The target is an EsaB/YukD family protein from Eubacteriales.

Target sequence: MMIVKVIFAEMNHAYDFKVDETQKVKQVATEMAEMIAEKEHLNLSKDPGMFLLCQQNRQSVFLPESTLADNQVSYGDTLFLV

Starting binder sequence: NVEKAVEEFKKKLEEIFDENGVPEEDRKKAFEQFDAIVEEAIEEVGEESEEGEEMLIGLLKKLFVILVFLFAKPN

Predicted complex (target, then binder):
Amino acid sequence: MMIVKVIFAEMNHAYDFKVDETQKVKQVATEMAEMIAEKEHLNLSKDPGMFLLCQQNRQSVFLPESTLADNQVSYGDTLFLV
Amino acid sequence: NVEKAVEEFKKKLEEIFDENGVPEEDRKKAFEQFDAIVEEAIEEVGEESEEGEEMLIGLLKKLFVILVFLFAKPN
Repeated sequence: MMIVKVIFAEMNHAYDFKVDETQKVKQVATEMAEMIAEKEHLNLSKDPGMFLLCQQNRQSVFLPESTLADNQVSYGDTLFLV
Repeated sequence: NVEKAVEEFKKKLEEIFDENGVPEEDRKKAFEQFDAIVEEAIEEVGEESEEGEEMLIGLLKKLFVILVFLFAKPN
């Protein structure tokens, strides 16, 4: 488990998430988007689960079938959810 | 079709990278990531159905925006 700061690009708002770094990025990104949408009362129906995670300082977009650990994400790193 | 859309987004990326003076090593990194994500998505979804094609084009649009953000804007 690690804590990462996630910026939801659509809203340009930051959220802290406790995540399992061994979980697939595809699953993590979907869960983050769903939790943010519930909190903010957003409708995600036009974005059918194809959310991507990326990291600006490394110029990296994470493969959906990879994990946060595969992408060497560290405690306190900032990610973008798109 | 997806193949045509991929080529069109790649051309658009090159134009933006040219305009912003993006170095060749960064372009290589950007396009390698573009290709890897698109290949994985095509394998998972399939480009033969109308639904699959629509989802893949949506992905291409997101990927284009992300790569412009990551590579063509100053940090």

All structures and outcomes here are computed predictions, and none has been confirmed by experiment.

The first candidate puts aspartate in place of Leu59 and proline in place of Ile66, both in the binder's third helix. The pair is predicted to be highly detrimental to binding. Originally, Leu59 rests on target Met50 and Leu52, and Ile66 on target Leu52, Cys54, Val61 and Val82; the edited binder cannot be placed reliably. A charge on a hydrophobic patch and a helix-breaking proline are both plausible causes. The starting binder remains the working design.

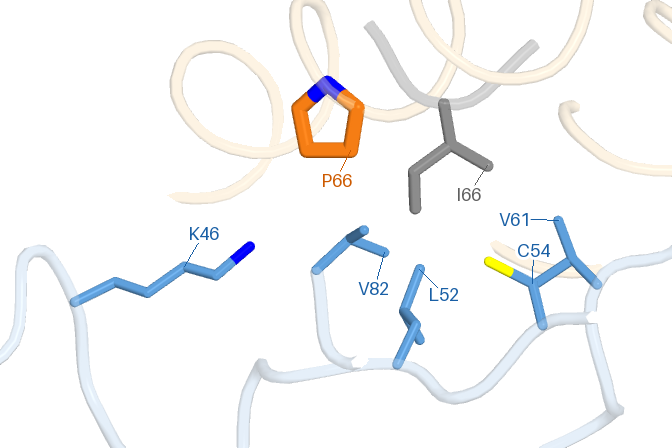
Proline in place of Ile66, with the old side chain gray, the new one orange, and target residues including Leu52, Cys54, Val61 and Val82 blue. Each close-up shows one of several predicted models, with close polar atoms joined by dashes; the description keeps to bonds found in a majority of the models.

Asparagine in place of Phe71, late in the third helix, renders the binder far less potent in the prediction. The ring lies against target Gln59, which asparagine hardly reaches. Binder Lys29 and Gln33 also lose contacts with that glutamine, suggesting that the ring helps organize this part of the interface.

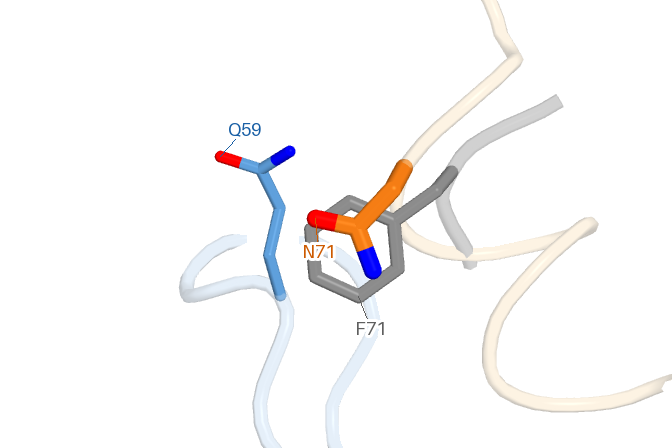
Asparagine in place of Phe71, beside target Gln59.

With arginine in place of Lys29 and alanine in place of Glu40 in the second helix, and valine in place of Leu70 in the third, predicted affinity drops sharply. Arginine hydrogen bonds to target Gln59 instead of the Arg58 backbone, and alanine gives up a bond to the backbone of target Glu65. Valine still touches target Cys54 and Gln59 but loses Gln56, Ser60 and a backbone hydrogen bond. No single edit can be blamed.

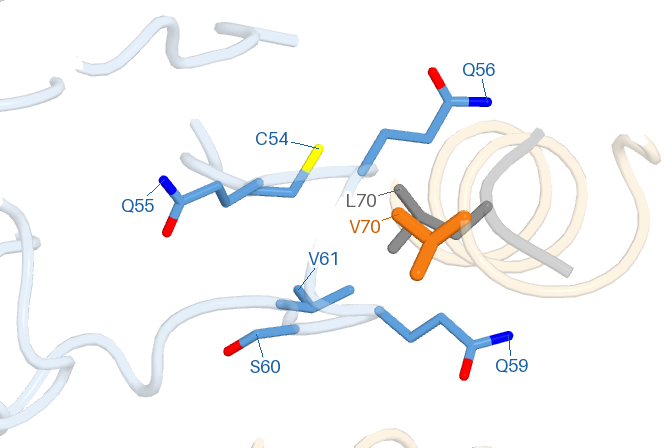
Valine in place of Leu70, among target Cys54, Gln56, Gln59 and Ser60.

Applied to the second helix, asparagine in place of Lys29 and tyrosine in place of Glu44 are predicted to be neutral for binding. Asparagine drops the hydrogen bond to the backbone of target Arg58. Tyrosine forfeits a salt bridge with target Lys26, but removes a negative charge near target Glu65 and leans on that residue, so gains and losses may cancel.

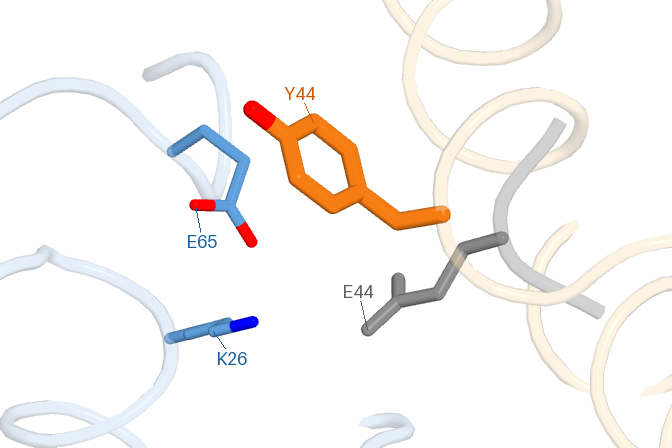
Tyrosine in place of Glu44, near target Lys26 and Glu65.

Asparagine in place of Ile37, midway along the second helix, leaves predicted potency about where it was. Isoleucine touches target Val61 and Leu63, while asparagine keeps only Leu63. A hydrophobic side chain appears optional here.

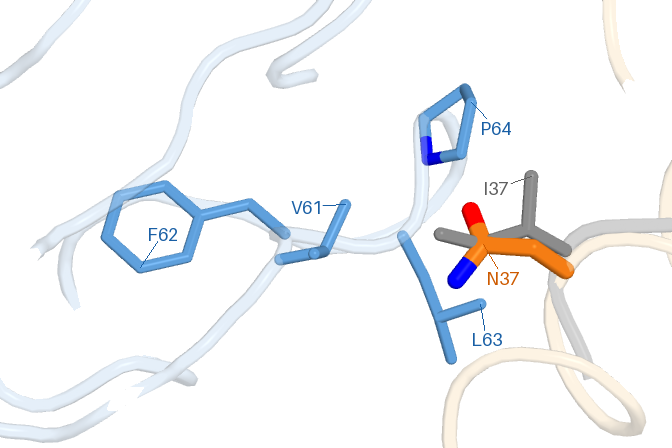
Asparagine in place of Ile37, facing target Val61 and Leu63.

For tyrosine in place of Asp26, aspartate in place of Glu40 and methionine in place of Leu67, predicted affinity goes down steeply. Tyrosine, in the second helix, and methionine, in the third, make closer contact with target Gln59 and Val61 respectively. The shorter aspartate meets target Pro64 but loses the backbone hydrogen bond to Glu65 while staying near its charge, and binder Gln33 loses its bond to target Gln59. Added packing evidently does not guarantee a gain.

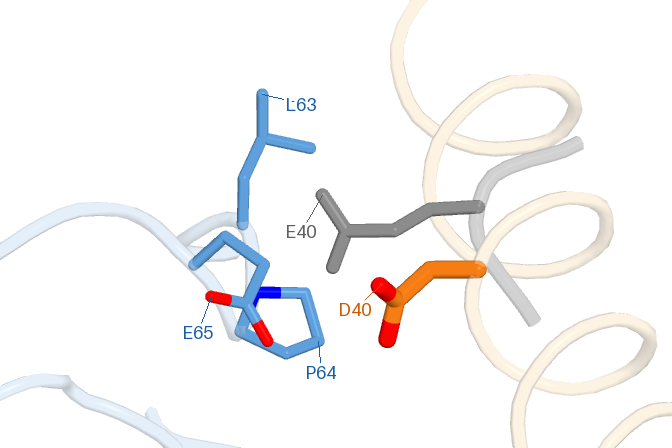
Aspartate in place of Glu40, by target Leu63, Pro64 and Glu65.

Glutamine in place of Leu63, in the binder's third helix, is predicted to be severely detrimental to binding. The leucine only grazes target Leu52 and Val61, yet with glutamine no dependable bound arrangement emerges. Such light contacts do not explain so large a loss. The polar amide may be poorly tolerated beside this hydrophobic patch or within the binder's own core.

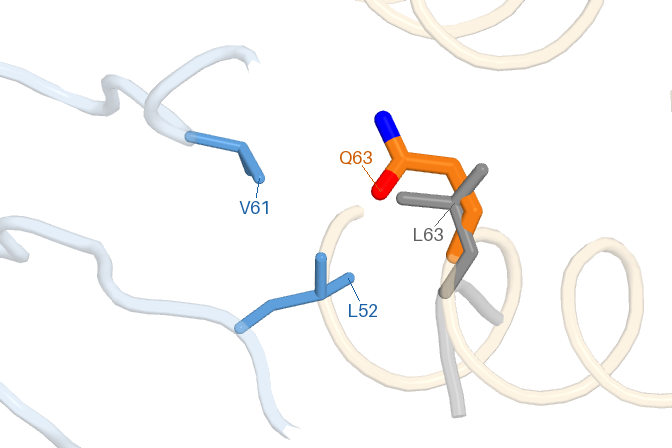
Glutamine in place of binder Leu63, opposite target Leu52 and Val61.

Tryptophan in place of Ile66, with glutamine in place of the terminal Asn75, renders the binder less potent as modelled. Glutamine preserves the hydrogen bond to target Gln56. Tryptophan keeps target Val82 but leaves Leu52, Cys54 and Val61 for Ala9 and Phe80, as though too bulky for the space isoleucine occupies. That makes it the likelier cause, although the edits are not separated.

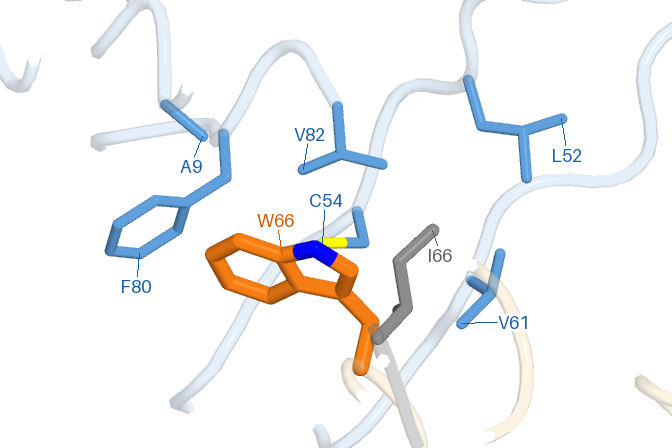
Tryptophan in place of Ile66, with target Ala9, Leu52, Cys54, Val61, Phe80 and Val82.

With alanine in place of Leu70 and tyrosine in place of Phe71, predicted affinity falls a long way. Leucine spans target Cys54, Gln56, Gln59 and Ser60, whereas alanine makes only glancing contacts. Tyrosine lies against target Gln59 and Ser60 and hydrogen bonds to the Gln59 backbone, which apparently cannot make up for the lost packing.

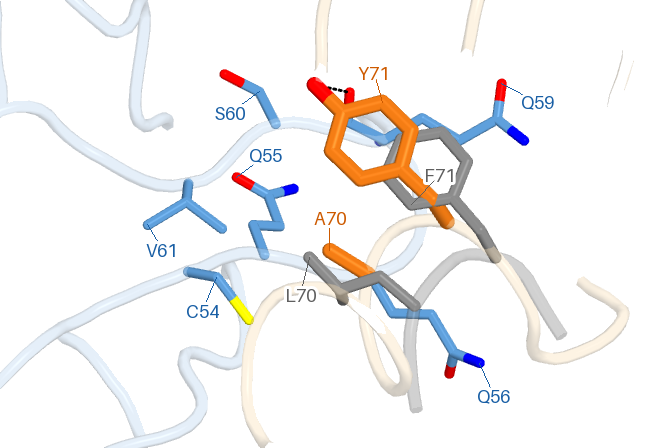
Alanine in place of Leu70 and tyrosine in place of Phe71, near target Cys54, Gln59 and Ser60.

Glycine in place of Leu70, again with tyrosine in place of Phe71, is predicted to be very detrimental to binding. The complex no longer has a reliable geometry. Glycine offers no side chain to cover target Cys54 and tends to destabilize helices, though the tyrosine shared with the previous candidate may also contribute.

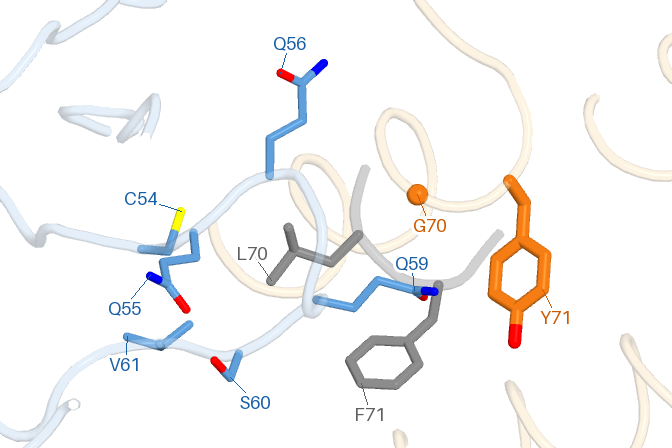
Glycine in place of Leu70 and tyrosine in place of Phe71, near target Cys54, Gln59 and Ser60.

Tyrosine in place of Val45, aspartate in place of Glu47 and alanine in place of Ile66 render the binder more potent in the prediction. From the second helix, tyrosine reaches target Met50, where valine had no lasting contact; binder loop position 47 has none before or after. Alanine only brushes the patch that isoleucine covered, but binder Leu63 now settles on target Leu52 and Val61, and binder Val65 on target Val82. A smaller residue may let the helix sit closer, though the credit belongs to the set. All three edits enter the working design.

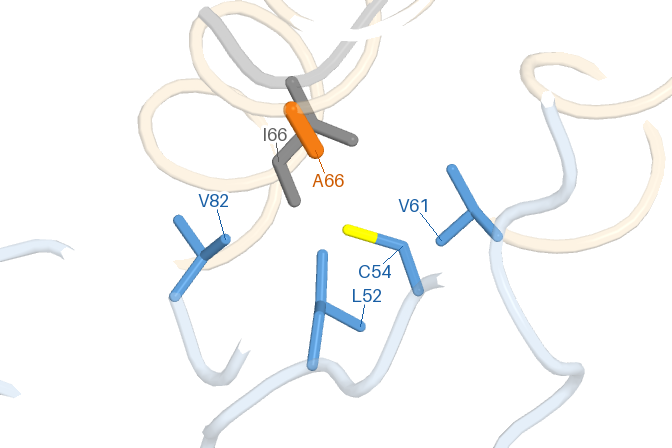
Alanine in place of Ile66, over target Leu52, Cys54, Val61 and Val82.

With isoleucine in place of Phe69 in the third helix and leucine in place of Lys73 in the tail, predicted affinity goes up. Isoleucine retains contact with target Phe80 and exchanges packing against Gln56 for a backbone hydrogen bond to it. Leucine skims the same glutamine, where lysine had no stable partner, and binder Leu70 gains target Val61. The end of the helix may fit more snugly without the ring. Both edits are carried forward.

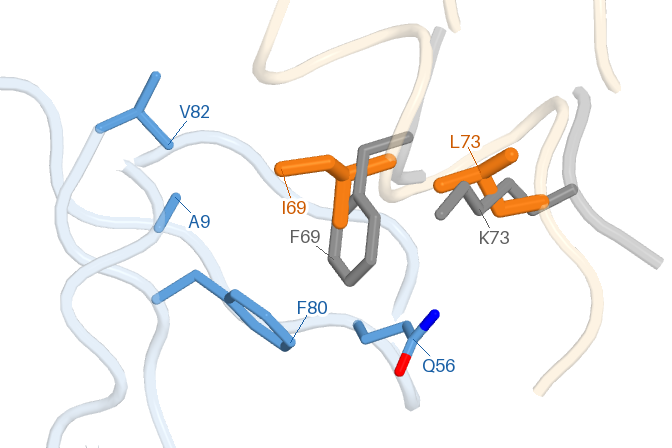
Isoleucine in place of Phe69 and leucine in place of Lys73, with target Gln56 and Phe80.

Applied alone to this working design, valine in place of Leu70 is predicted to be beneficial for binding. Valine keeps target Cys54, Gln59 and Ser60, giving up Gln56, Val61 and the backbone bond to Gln59. Meanwhile binder Asp26 gains a hydrogen bond to target Gln59, Ile37 reaches target Pro64, and Ala66 meets target Val61, again suggesting closer seating. The same edit was part of an earlier large loss, so its companions or the surrounding sequence probably mattered there. Valine joins the working design.

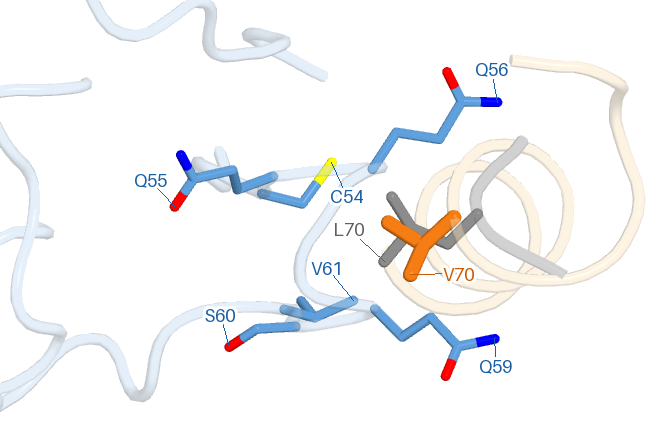
Valine in place of Leu70, among target Cys54, Gln56, Gln59, Ser60 and Val61.

Alanine in place of Met55, aspartate in place of Gly58 and valine in place of Ala66, all in the third helix, lower the binder's predicted potency. Alanine largely lets go of target Pro48. Aspartate touches target Pro48 and bonds to the Gly49 backbone, but brings its charge near target Asp47. Valine regains the contacts isoleucine once made, including target Leu52 and Cys54. Lost packing, repulsion or renewed bulk could each be responsible, and the working design is unchanged.

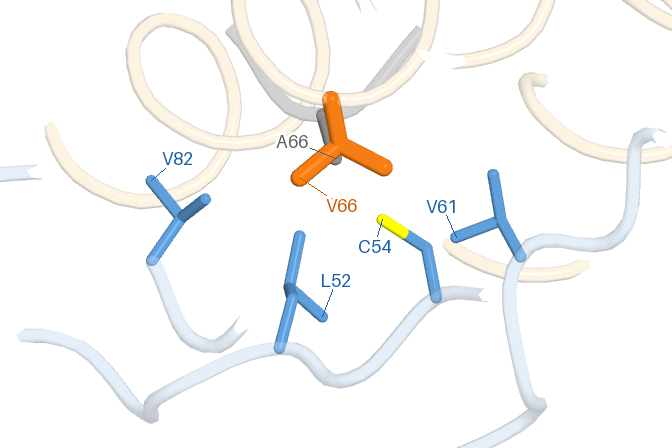
Valine in place of Ala66, over target Leu52, Cys54, Val61 and Val82.

With arginine in place of both Tyr45 and Leu67, predicted affinity plunges. Arg45 trades the contact with target Met50 for a salt bridge to target Asp47, while approaching the like charge of target Lys26. Arg67 still touches target Val61 but brings a charge to a hydrophobic spot. Binder Gln33 loses its hydrogen bonds to the target backbone, so the disturbance seems to spread beyond the edited sites.

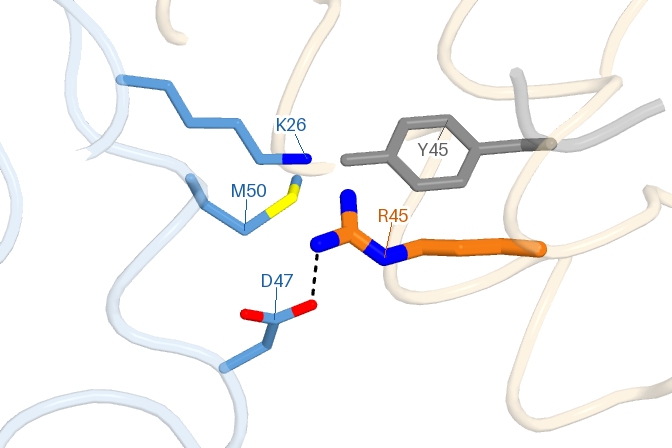
Arginine in place of Tyr45, near target Lys26, Asp47 and Met50.

Asparagine in place of both Ile37 and Met55 is predicted to be neutral for binding. Asn37 keeps target Leu63 while losing Val61 and Pro64, and Asn55 shifts from target Pro48 to Met50. Position 37 again accepts a small polar residue, and position 55 appears similarly forgiving.

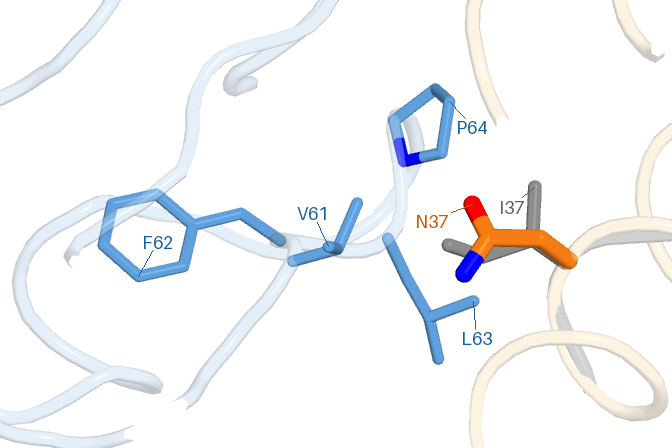
Asparagine in place of Ile37, facing target Val61, Leu63 and Pro64.

Glutamate in place of both Lys29 and Gln33, in the second helix, renders the binder neither more nor less potent as modelled. Lys29 by now scarcely touches target Gln59, so there is little to lose. Glu33 keeps the hydrogen bond to the backbone of target Val61 but not Gln59, consistent with a carboxylate that can accept hydrogen bonds but cannot donate them.

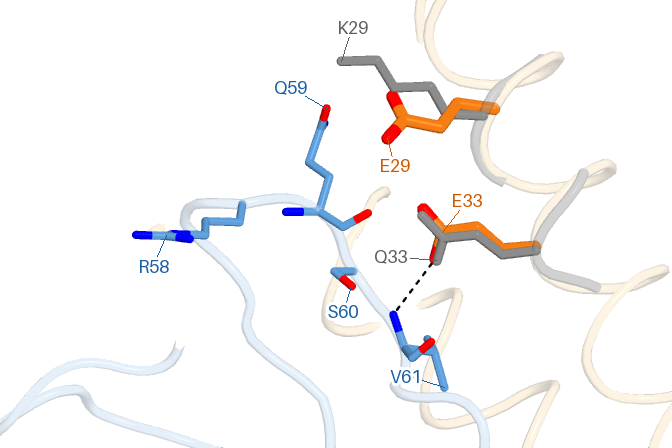
Glutamate in place of Gln33 and Lys29, along target Arg58, Gln59, Ser60 and Val61.

For aspartate in place of Glu40 alone, predicted affinity stays about the same. The shorter side chain loses both packing and a backbone hydrogen bond with target Glu65, and only brushes target Leu63. Those contacts seem dispensable here. This hints that the earlier loss involving Asp40 came from Tyr26 or Met67, although the working design has since changed.

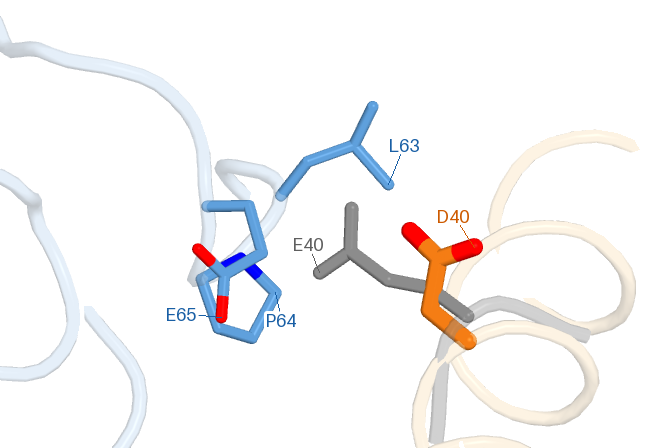
Aspartate in place of Glu40, by target Leu63, Pro64 and Glu65.

Threonine in place of Gln33 and phenylalanine in place of Ala36, a helical turn apart, are together predicted to be neutral for binding. Threonine gives up the hydrogen bonds to the backbone of target Gln59 and Val61, while phenylalanine rests on target Leu63, which alanine hardly reached. Either the new packing offsets the lost bonds or neither matters much. These edits are not kept.

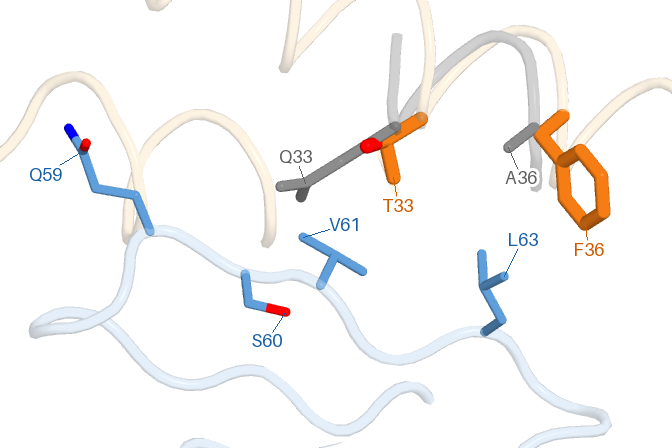
Threonine in place of Gln33 and phenylalanine in place of Ala36, along target Gln59, Ser60, Val61 and Leu63.

The best design overall carries Tyr45, Asp47, Ala66, Ile69, Val70 and Leu73. It is predicted to bind far better than the starting binder, through a confidently modelled interface.

Final sequence: NVEKAVEEFKKKLEEIFDENGVPEEDRKKAFEQFDAIVEEAIEEYGDESEEGEEMLIGLLKKLFVALVIVFALPN

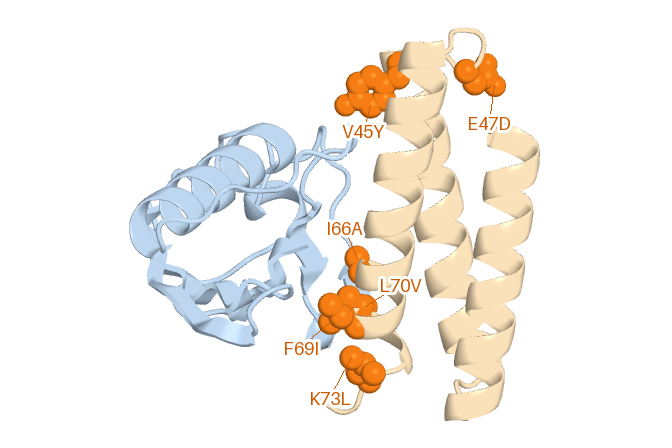
The whole final complex, with the target pale blue, the binder pale orange and side chains that differ from the start as orange spheres.

The predictions favor a binder that lays its third helix across the hydrophobic surface formed by target Met50, Leu52, Cys54, Val61, Phe80 and Val82. On the binder, that means leucines at 59, 63 and 67 and compact nonpolar residues nearby: alanine at 66, isoleucine at 69 and valine at 70. Aromatic residues flank this stretch, with Phe71 against target Gln59 and Tyr45 against target Met50. Single edits support binder Leu63, Val70 and Phe71, while the other preferences are inferred from combinations.

The second helix is more permissive. Binder positions 29, 33, 36, 37, 40 and 44 each accept a substitution, alone or paired, with little predicted change, even where a hydrogen bond or salt bridge disappears. The predictions disfavor a polar amide at 63 or 71, and combinations that put charges at 45, 58, 59 or 67, proline or extra bulk at 66, or alanine or glycine at 70. Above all, they favor side chains sized so that their neighbors can also reach the target, even when a larger residue would make more contacts of its own.